The target is the large ribosomal subunit protein uL10m (mRpL10) of Drosophila melanogaster.

Target sequence: RGKINIQRPKAPHYERARVVAVTQPKYPELPKAKSCFKTRAERTQQQQENPYNEIIAREVRNWLDHSRLVAFFHLSSITADDIFRVRVQLHKQNLHLKSYGSKIIEQAVKNTRYEAIVPLFHSNHCIVFSPDPEKTAALLRIVRRVPQMVLLGGIVEETMLSRNQLVAYAQMPGLHAVQAQLVQTLSQAPGHLIQQLQAHQNSFVQVLDVHAKNQMNEETPKST

Starting antibody Fv, numbered sequentially along each chain: VH: EVQLVQSGAEVKKPGESLKISCKGSGYSFTSYWIGWVRQMPGKGLEWMGIIYPGDSYTRYSPSFQGQVTISADKSITTAYLQWSSLKASDTAMYYCARLDYGDYEPFDYWGQGTLVTVSS VL: DIVMTQTPLSSPVTLGQPASISCRSSQSLVHSDGNTFLSWLQQRPGQPPRLLIYKISNRFSGVPDRFSGSGAGTDFTLKISRVEAEDVGVYYCMQATQFPYTFGGGTKVEIK

Folding the sequences together gives this model.
Amino acid sequence: RGKINIQRPKAPHYERARVVAVTQPKYPELPKAKSCFKTRAERTQQQQENPYNEIIAREVRNWLDHSRLVAFFHLSSITADDIFRVRVQLHKQNLHLKSYGSKIIEQAVKNTRYEAIVPLFHSNHCIVFSPDPEKTAALLRIVRRVPQMVLLGGIVEETMLSRNQLVAYAQMPGLHAVQAQLVQTLSQAPGHLIQQLQAHQNSFVQVLDVHAKNQMNEETPKST
Amino acid sequence: EVQLVQSGAEVKKPGESLKISCKGSGYSFTSYWIGWVRQMPGKGLEWMGIIYPGDSYTRYSPSFQGQVTISADKSITTAYLQWSSLKASDTAMYYCARLDYGDYEPFDYWGQGTLVTVSS
Amino acid sequence: DIVMTQTPLSSPVTLGQPASISCRSSQSLVHSDGNTFLSWLQQRPGQPPRLLIYKISNRFSGVPDRFSGSGAGTDFTLKISRVEAEDVGVYYCMQATQFPYTFGGGTKVEIK
């Protein structure tokens, strides 16, 4: 019964941005249309919140809903000029570097499956969004030259991936949604599931010992 | 490159309606807010309101609430500022500007401005 | 509404000399997330405004490093280390910490 099929993305692109609750012990008890949930004090406090927070949270939610690739980074001390140069490089690849306050991210993902990402934002951080999950390799190539940005993990096609899983995903060509789920499954699932996937796919798939310890290929040069 | 291109100058009489436009290009139009700013002749800048074209959510400055309508047509990546009945005091330069909150850069790109003159 | 007060109203400056523009807000611009959303805009004669500095001290793309911002809380400063002819114009501070967004009255920088 507690299957993780709730986490399988099968929807159009905007539904693929829905929360993947891989780290939750069970499916989360999301307070849905709990219109009577809030006490009078909570409603008053919420009504007194700065509307600016709602505006920014709406922007964050939109990026999460419409991005098929989301990557989370810890950001150590970096100059504004350096981070801006990185942002420009990323933008050329349709990769959008954003930084939001942790409380705003918490508000944006509240009552979604992405609530599990909130702990990632306790320290200085940034997020990269893209509609193109195939740009993961380009992202990692660019940030490799930026030691101040430390990859924490990401979301690909609504599937939450750890740092190592995201690196492994970046080395695989082919179908993105299937690849992301395969990488996640191989890290968690019994050998039966892996055997089943390989038996039914002609696609190129990195085997269980993928541990991604070494790069399989140098990245293909991009036009400059 | 991000560009905001506004419609041309307008000369109107009091009581007439007007709708001016701001066309965005070079970026995902539905992913960024568009704000409108008024500059009366020889004066500073005044924020009028913002719209999120992705879902048409709008917020107005209290000074302009009920006096103008902000809208957008995402199919042609264009935002609008509209008056139902112009007053002589509406004579001003009007700018649209993009707001990017992801790196906290409100008003990072501006349109060229639309001069609106209201006189009899 | 947060009132933004700029001084001076006019700053005539000799070419190559520094200029300093002050902006004071009627209340703290520190947002609940710890950021301070204070920006500086430049409006050259006959042109739309352009963003120079955001979040107090970060230069926007294409802005020369002779422009710098500093400050905290309610008191902010824009400095131009060596004024060039192209720097003539009106400079505005602006806050985006809360609605409604508000601008300072402007400071005119001109060559004397």
């Amino acid at each position: 019964r507690g299957k993780i099929n709730i986490q399988r993305p099968k929807a159009p692109h905007y539904e693929r941005a829905r929360v993947v609750a891989v780290t939750q012990p069970k499916y989360p008890e999301l307070p849905k249309a709990k219109s009577c949930f809030k006490t009078r004090a909570e409603r008053t406090q919420q009504q007194q919140e700065n509307p600016y927070n709602e505006i920014i949270a709406r922007e964050v939610r939109n990026w999460l809903d419409h991005s098929r690739l989301v990557a989370f980074f810890h950001l150590s001390s970096i100059t504004a000029d350096d981070i801006f140069r990185v942002r420009v490089q990323l933008h050329k690849q349709n990769l959008h570097l954003k930084s939001y306050g942790s409380k705003i991210i918490e508000q944006a993902v509240k009552n979604t499956r992405y609530e599990a990402i909130v702990p990632l934002f306790h320290s200085n951080h940034c997020i990269v969004f893209s509609p193109d999950p195939e740009k993961t390799a380009a992202l990692l190539r660019i940030v490799r030259r930026v030691p101040q940005m430390v990859l924490l993990g990401g979301i690909v096609e609504e599937t939450m991936l750890s740092r190592n899983q995201l690196v492994a995903y970046a080395q695989m060509p082919g179908l993105h949604a299937v690849q992301a789920q395969l990488v996640q499954t191989l890290s968690q699932a019994p050998g039966h599931l892996i055997q089943q996937l390989q038996a039914h796919q002609n696609s190129f798939v990195q085997v269980l010992d993928v541990h991604a310890k070494n790069q399989m290929n140098e990245e293909t040069p991009k036009s400059t | 490159e991000v560009q905001l291109v506004q419609s041309g100058a307008e000369v109107k009489k009091p009581g007439e309606s007007l709708k001016i436009s701001c066309k965005g290009s070079g970026y995902s139009f539905t992913s960024y807010w568009i704000g409108w700013v008024r500059q009366m002749p020889g004066k500073g800048l005044e924020w009028m309101g913002i719209i999120y074209p992705g879902d048409s959510y709008t917020r107005y400055s209290p000074s302009f609430q009920g006096q103008v309508t902000i809208s957008a047509d995402k199919s042609i990546t264009t935002a609008y500022l509209q008056w139902s009945s112009l007053k002589a005091s509406d004579t001003a330069m009007y700018y649209c500007a993009r707001l990017d909150y992801g790196d906290y850069e409100p008003f990072d790109y501006w349109g060229q401005g639309t001069l609106v003159t209201v006189s009899s | 509404d947060i009132v933004m007060t700029q001084t001076p109203l006019s700053s005539p400056v000799t070419l190559g000399q520094p200029a300093s523009i002050s902006c004071r807000s009627s209340q703290s611009l520190v947002h609940s997330d710890g950021n301070t959303f204070l920006s500086w805009l430049q409006q050259r004669p006959g042109q739309p405004p352009r963003l120079l500095i955001y979040k107090i001290s970060n230069r926007f793309s294409g802005v020369p490093d002779r422009f710098s911002g500093s400050g905290a809380g309610t008191d902010f400063t824009l400095k131009i280390s060596r004024v060039e002819a192209e720097d003539v114009g009106v400079y505005y501070c602006m806050q985006a910490t809360q609605f409604p967004y508000t601008f300072g009255g402007g400071t005119k920088v001109e060559i004397k």

All structures and effects on binding described here come from computation, not experiment.

The first trial combines heavy R59K with light F37Y. The original arginine rests against target P51, and the phenylalanine against target Y52. Predicted binding is greatly reduced, and the starting design remains the parent sequence. The variant cannot be placed reliably on the target, so its contacts offer no explanation.

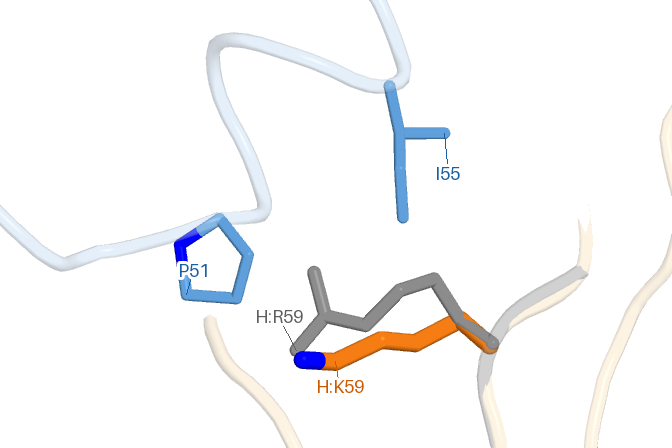
Heavy R59K near target P51 and I55, with the old side chain in gray, the new one in orange and target residues in blue. In every panel, a dashed line is a polar contact in that particular model; the text goes by what most predictions agree on, which may be fewer bonds.

The second trial makes heavy E105F/P106G and light S32E/D33Y/F37Y. Neither heavy residue has a stable contact; light S32 and D33 graze target K103 and I104, respectively, and light F37 lies against target Y52. Predicted affinity increases, and this variant becomes the parent sequence.

Heavy F105 now packs against target Y52 and I56. Light E32 hydrogen-bonds to target N53, and light Y33 lies along target K103 and bonds to its backbone. Heavy G106 and light Y37 make no lasting contact. Target Y52 also gains packing from light F99 and hydrogen bonds from light Y101 and the light A96 backbone, while some contacts with target N50, P51 and I55 are lost. Enclosing target Y52 with aromatic rings and polar partners plausibly helps, although no single swap can be credited.

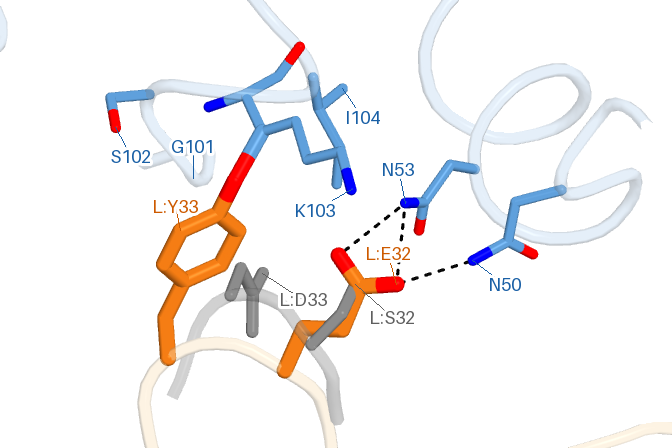
Light S32E/D33Y beside target N50, N53, K103 and I104.

The third trial pairs heavy T30K with light E32S. The threonine backbone hydrogen-bonds to target N62, and the glutamate bonds to target N53. The pair is predicted to impair binding severely and is dropped. No dependable model of the complex emerges to show which swap is responsible.

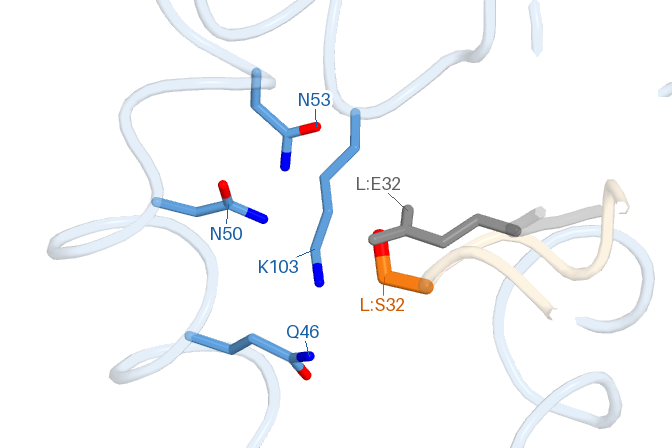
Light E32S with target Q46, N50, N53 and K103.

In the fourth trial, heavy D100T accompanies light E32S. Heavy D100 forms a salt bridge with target K98 but also sits near the like charge of target E59; light E32 bonds to target N53. Predicted affinity decreases sharply, so the parent sequence stays. The binding geometry is uncertain. The salt bridge may be worth more than relief from repulsion, but the second swap clouds that inference.

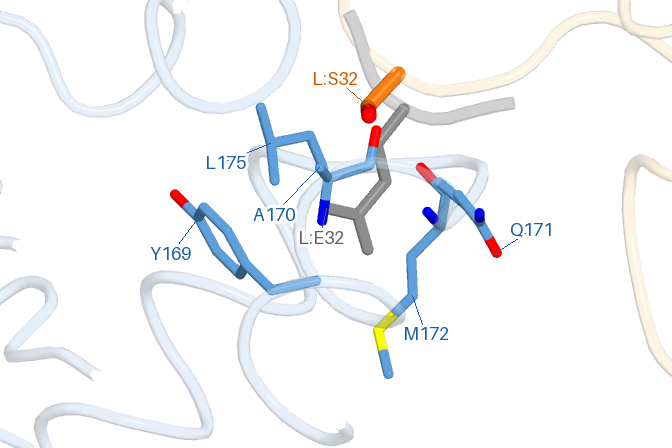
Light E32S with target Y169, A170, Q171, M172 and L175.

The fifth trial joins heavy S31G to light E32S, changing residues that touch target W63 and N53, respectively. Predicted binding is reduced, and neither swap is kept. Heavy G31 makes a backbone hydrogen bond to target W63, while light S32 only brushes target N53. Lost side-chain packing on the tryptophan, the lost bond to the asparagine, or both could account for the decline.

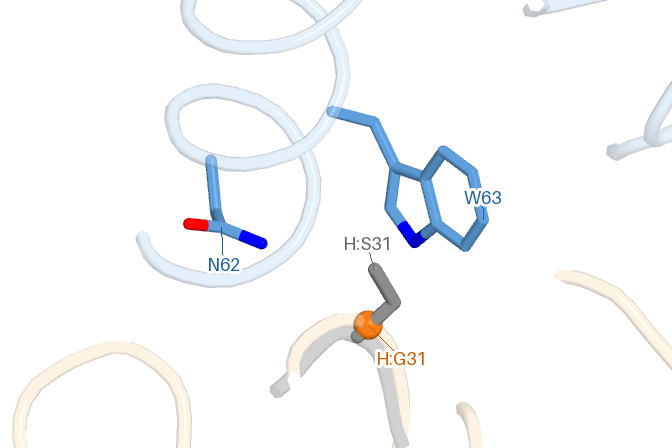
Heavy S31G beside target N62 and W63.

The sixth trial tests heavy Y104L with light E32S. The tyrosine lightly touches target F84 and R87, and the glutamate holds its bond to target N53. Predicted affinity probably decreases, and the parent sequence is retained. The antibody shifts on the target, leaving heavy L104 without a steady partner and light S32 just reaching target Q45. That movement makes a local cause hard to assign.

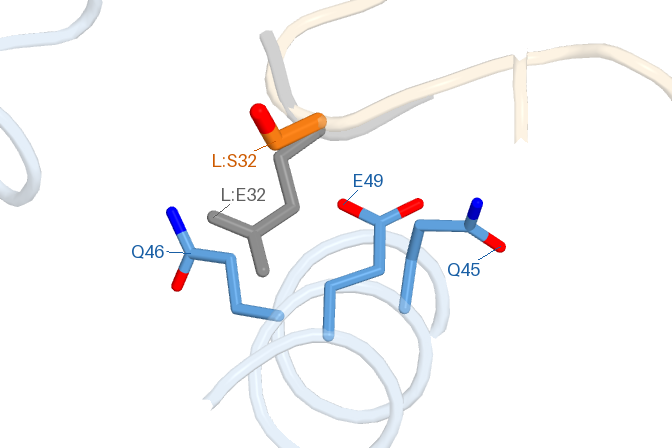
Light E32S near target Q45, Q46 and E49.

The seventh trial makes heavy S31H/G102I. The serine rests on target W63, while the glycine backbone hydrogen-bonds to target E59 and to the backbone of target S99. The swaps are predicted to diminish binding greatly and are discarded. No reliable bound arrangement is found. A bulky, branched isoleucine may prevent the close backbone approach that glycine allows, though it is not tested alone.

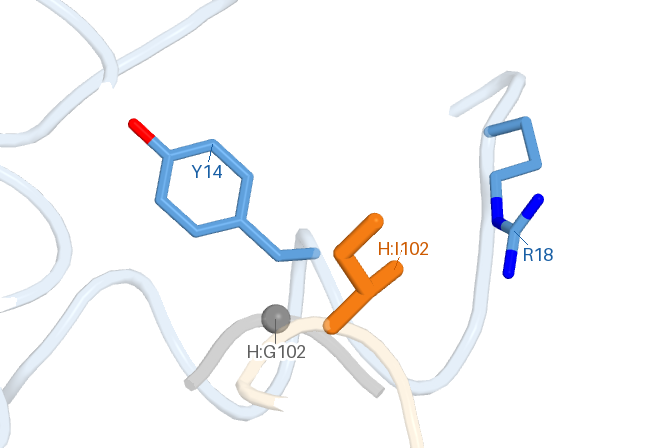
Heavy G102I with target Y14 and R18.

The eighth trial combines heavy S31H/G54S with light E32S/Q98E. Beforehand, heavy S31 touches target W63, heavy G54 has no stable partner, light E32 bonds to target N53, and light Q98 grazes target Y52. The combination is expected to enhance affinity and becomes the parent sequence.

Heavy H31 spans target N62 and W63, and heavy S54 adds a hydrogen bond to that same asparagine. Light S32 bonds to target Q47, while light E98 makes no steady contact. Fuller coverage of target N62 is a likely contributor. Heavy S31H and light E32S are both tolerated here, which suggests that their earlier partners, heavy G102I, T30K and D100T, drive the large predicted losses.

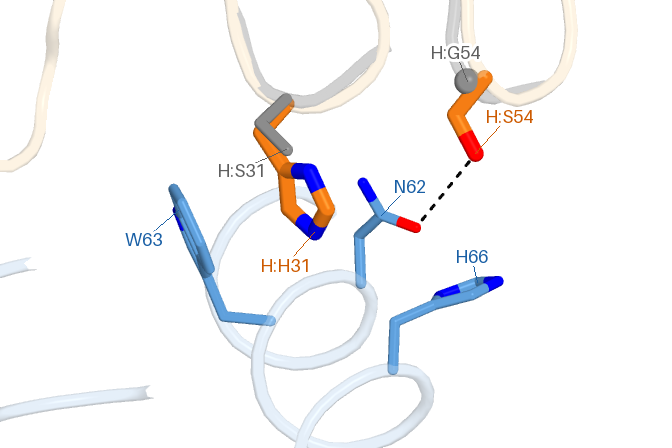
Heavy S31H/G54S beside target N62, W63 and H66.

The ninth trial introduces heavy L99I/D103E/G106S and light E98Q. Of the old residues, only heavy D103 steadily engages the target, through packing and a salt bridge with target R87. Predicted binding is essentially unchanged, and the parent sequence stands. Heavy E103 preserves both interactions, suggesting that either acid suits the arginine. Light Q98 skims target Y52, and the other new residues remain unengaged. Contacts appear elsewhere with target P51, A80 and D81, but heavy H31 loses its packing on target N62.

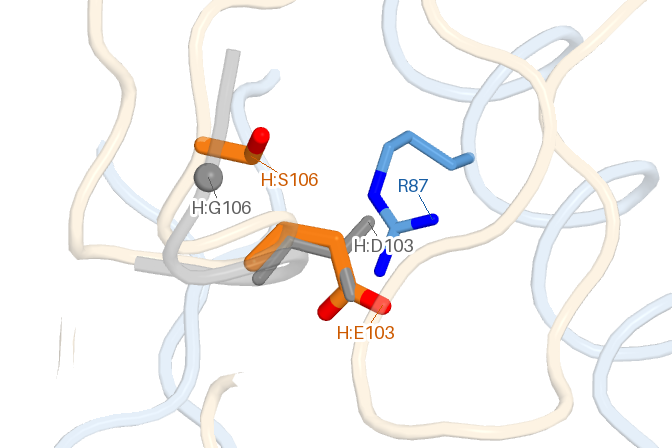
Heavy D103E/G106S with target R87.

The tenth trial couples heavy Y32H to light E98Q. The tyrosine packs against target W63 and K98 and hydrogen-bonds to the lysine; the glutamate has no regular partner. Predicted affinity decreases, and the variant is set aside. Heavy H32 scarcely reaches either target residue, and light Q98 only grazes target Y52. The shorter histidine probably cannot replace the tyrosine's ring and hydroxyl, despite contacts gained elsewhere.

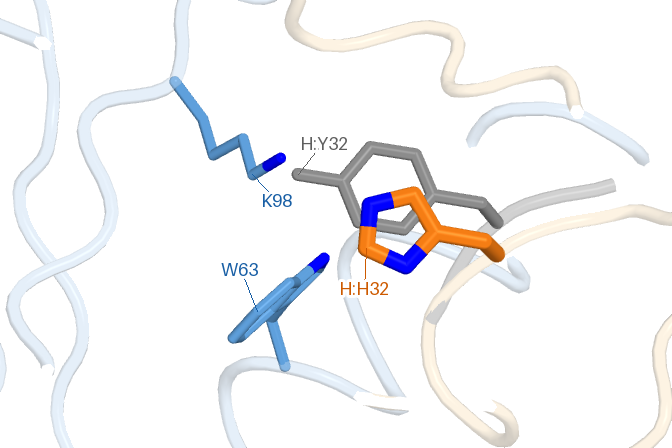
Heavy Y32H beside target W63 and K98.

The eleventh trial makes heavy L99I and light V30K/E98Q, all at positions without stable target contacts. Predicted binding stays about the same, and the swaps are not adopted. Among the new residues, only light Q98 brushes the target, at Y52. Gains elsewhere at target N50 and P51 may balance packing lost at target I55, N62 and K103.

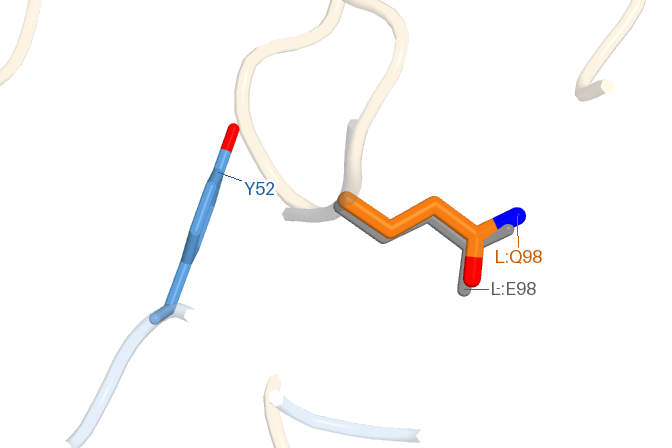
Light E98Q near target Y52.

The twelfth trial tests heavy D103E/Y104T/G106S. In the parent sequence, the aspartate packs and forms a salt bridge with target R87, the tyrosine hydrogen-bonds to that arginine, and the glycine has no steady contact. Predicted binding is improved, and all three swaps enter the parent sequence. Heavy E103 keeps the packing and salt bridge, while heavy T104 and S106 have no lasting partners. The contacts do not explain the gain; a change in loop shape or flexibility is one possibility.

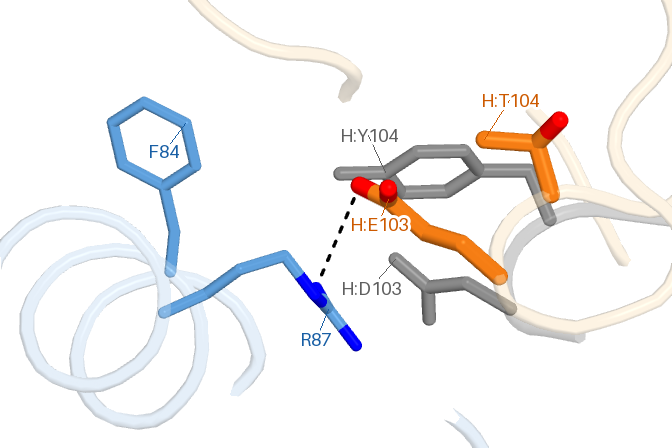
Heavy D103E/Y104T beside target F84 and R87.

The thirteenth trial is the single swap light A96S, at a residue whose backbone hydrogen-bonds to target Y52. Predicted affinity is about level, so the alanine stays. Serine makes the same bond, consistent with a backbone interaction that accepts either small side chain.

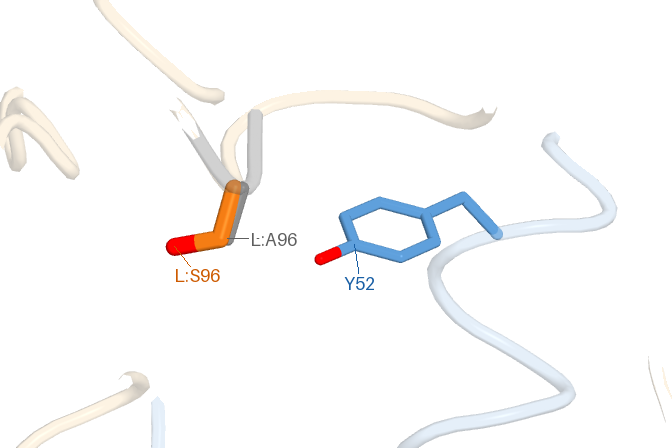
Light A96S beside target Y52.

The fourteenth trial, light Y101F, removes the hydroxyl from a tyrosine that both packs against and hydrogen-bonds to target Y52. The swap is expected to reduce affinity slightly and is not kept. Phenylalanine retains the packing but cannot make the bond. The cost may be small because the ring remains and heavy Y101 now bonds to target Y52 instead.

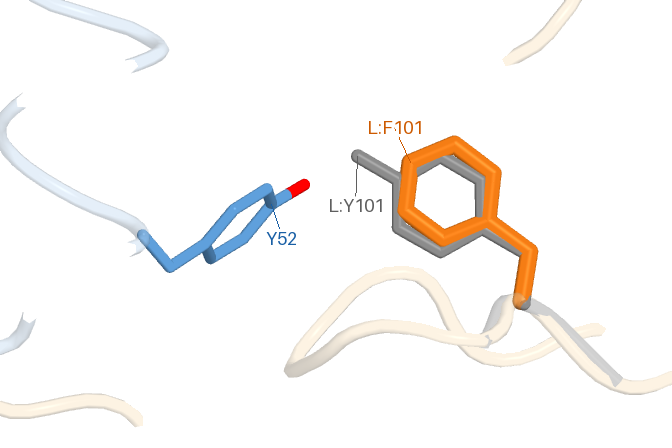
Light Y101F beside target Y52.

The fifteenth trial pairs heavy L99I with light E98Q. The leucine has no stable contact, and the glutamate, in this parent sequence, just touches target Y52. Predicted binding is slightly reduced, and the pair is dropped. Neither new residue engages the target. Heavy Y101 gains packing on target I55 while heavy H31 loses it on target N62, so the effect may be indirect.

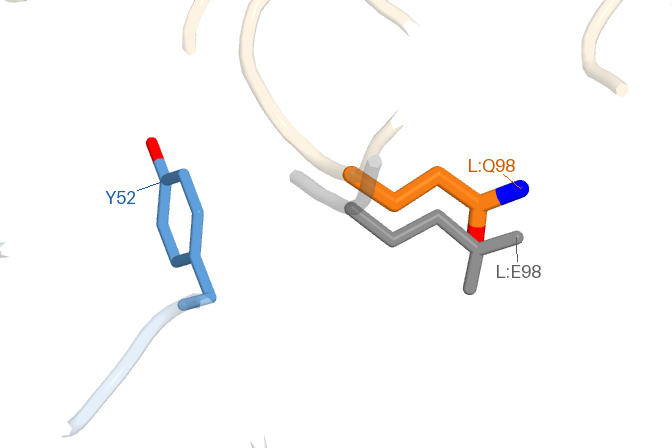
Light E98Q with target Y52.

The best design overall comes from the twelfth trial, with predicted binding greatly improved over the start. It carries heavy S31H/G54S/D103E/Y104T/E105F/P106G followed by G106S, leaving serine at that position, and light D33Y/F37Y/Q98E.

Final sequence: VH: EVQLVQSGAEVKKPGESLKISCKGSGYSFTHYWIGWVRQMPGKGLEWMGIIYPSDSYTRYSPSFQGQVTISADKSITTAYLQWSSLKASDTAMYYCARLDYGETFSFDYWGQGTLVTVSS VL: DIVMTQTPLSSPVTLGQPASISCRSSQSLVHSYGNTYLSWLQQRPGQPPRLLIYKISNRFSGVPDRFSGSGAGTDFTLKISRVEAEDVGVYYCMQATEFPYTFGGGTKVEIK

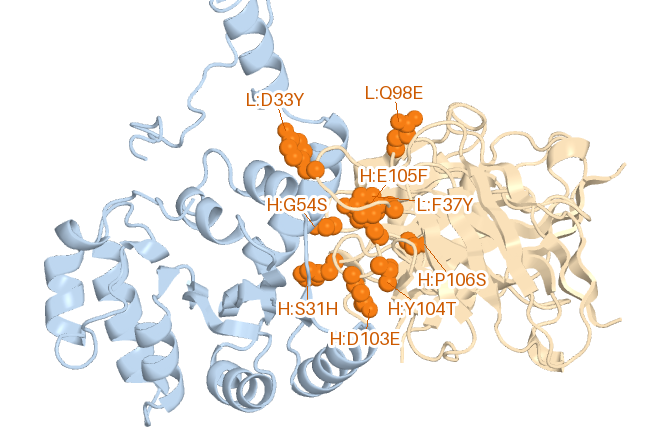
The final complex, with the target in pale blue, the binder in pale orange and side chains that differ from the start as orange spheres.

The predictions favor a binder that covers target Y52, I55 and I56 with aromatic side chains: heavy W33, Y57, Y101 and F105, and light F99 and Y101, the last preferably keeping its hydroxyl. Around target N62 and W63, they favor rings and hydrogen-bonding groups, supplied by heavy H31, Y32, Y52 and S54. Light Y33 adds a ring against target K103. Acids at heavy 55, 100 and 103 meet target R58, K98 and R87, respectively, while glycine at heavy 102 brings the backbone against target E59 and S99.

The predictions argue against bulk at heavy 102, removing the acid at heavy 100, lysine at heavy 30 or 59, glycine at heavy 31 and a smaller ring at heavy 32, although each of these cautions rests on swaps made in combination.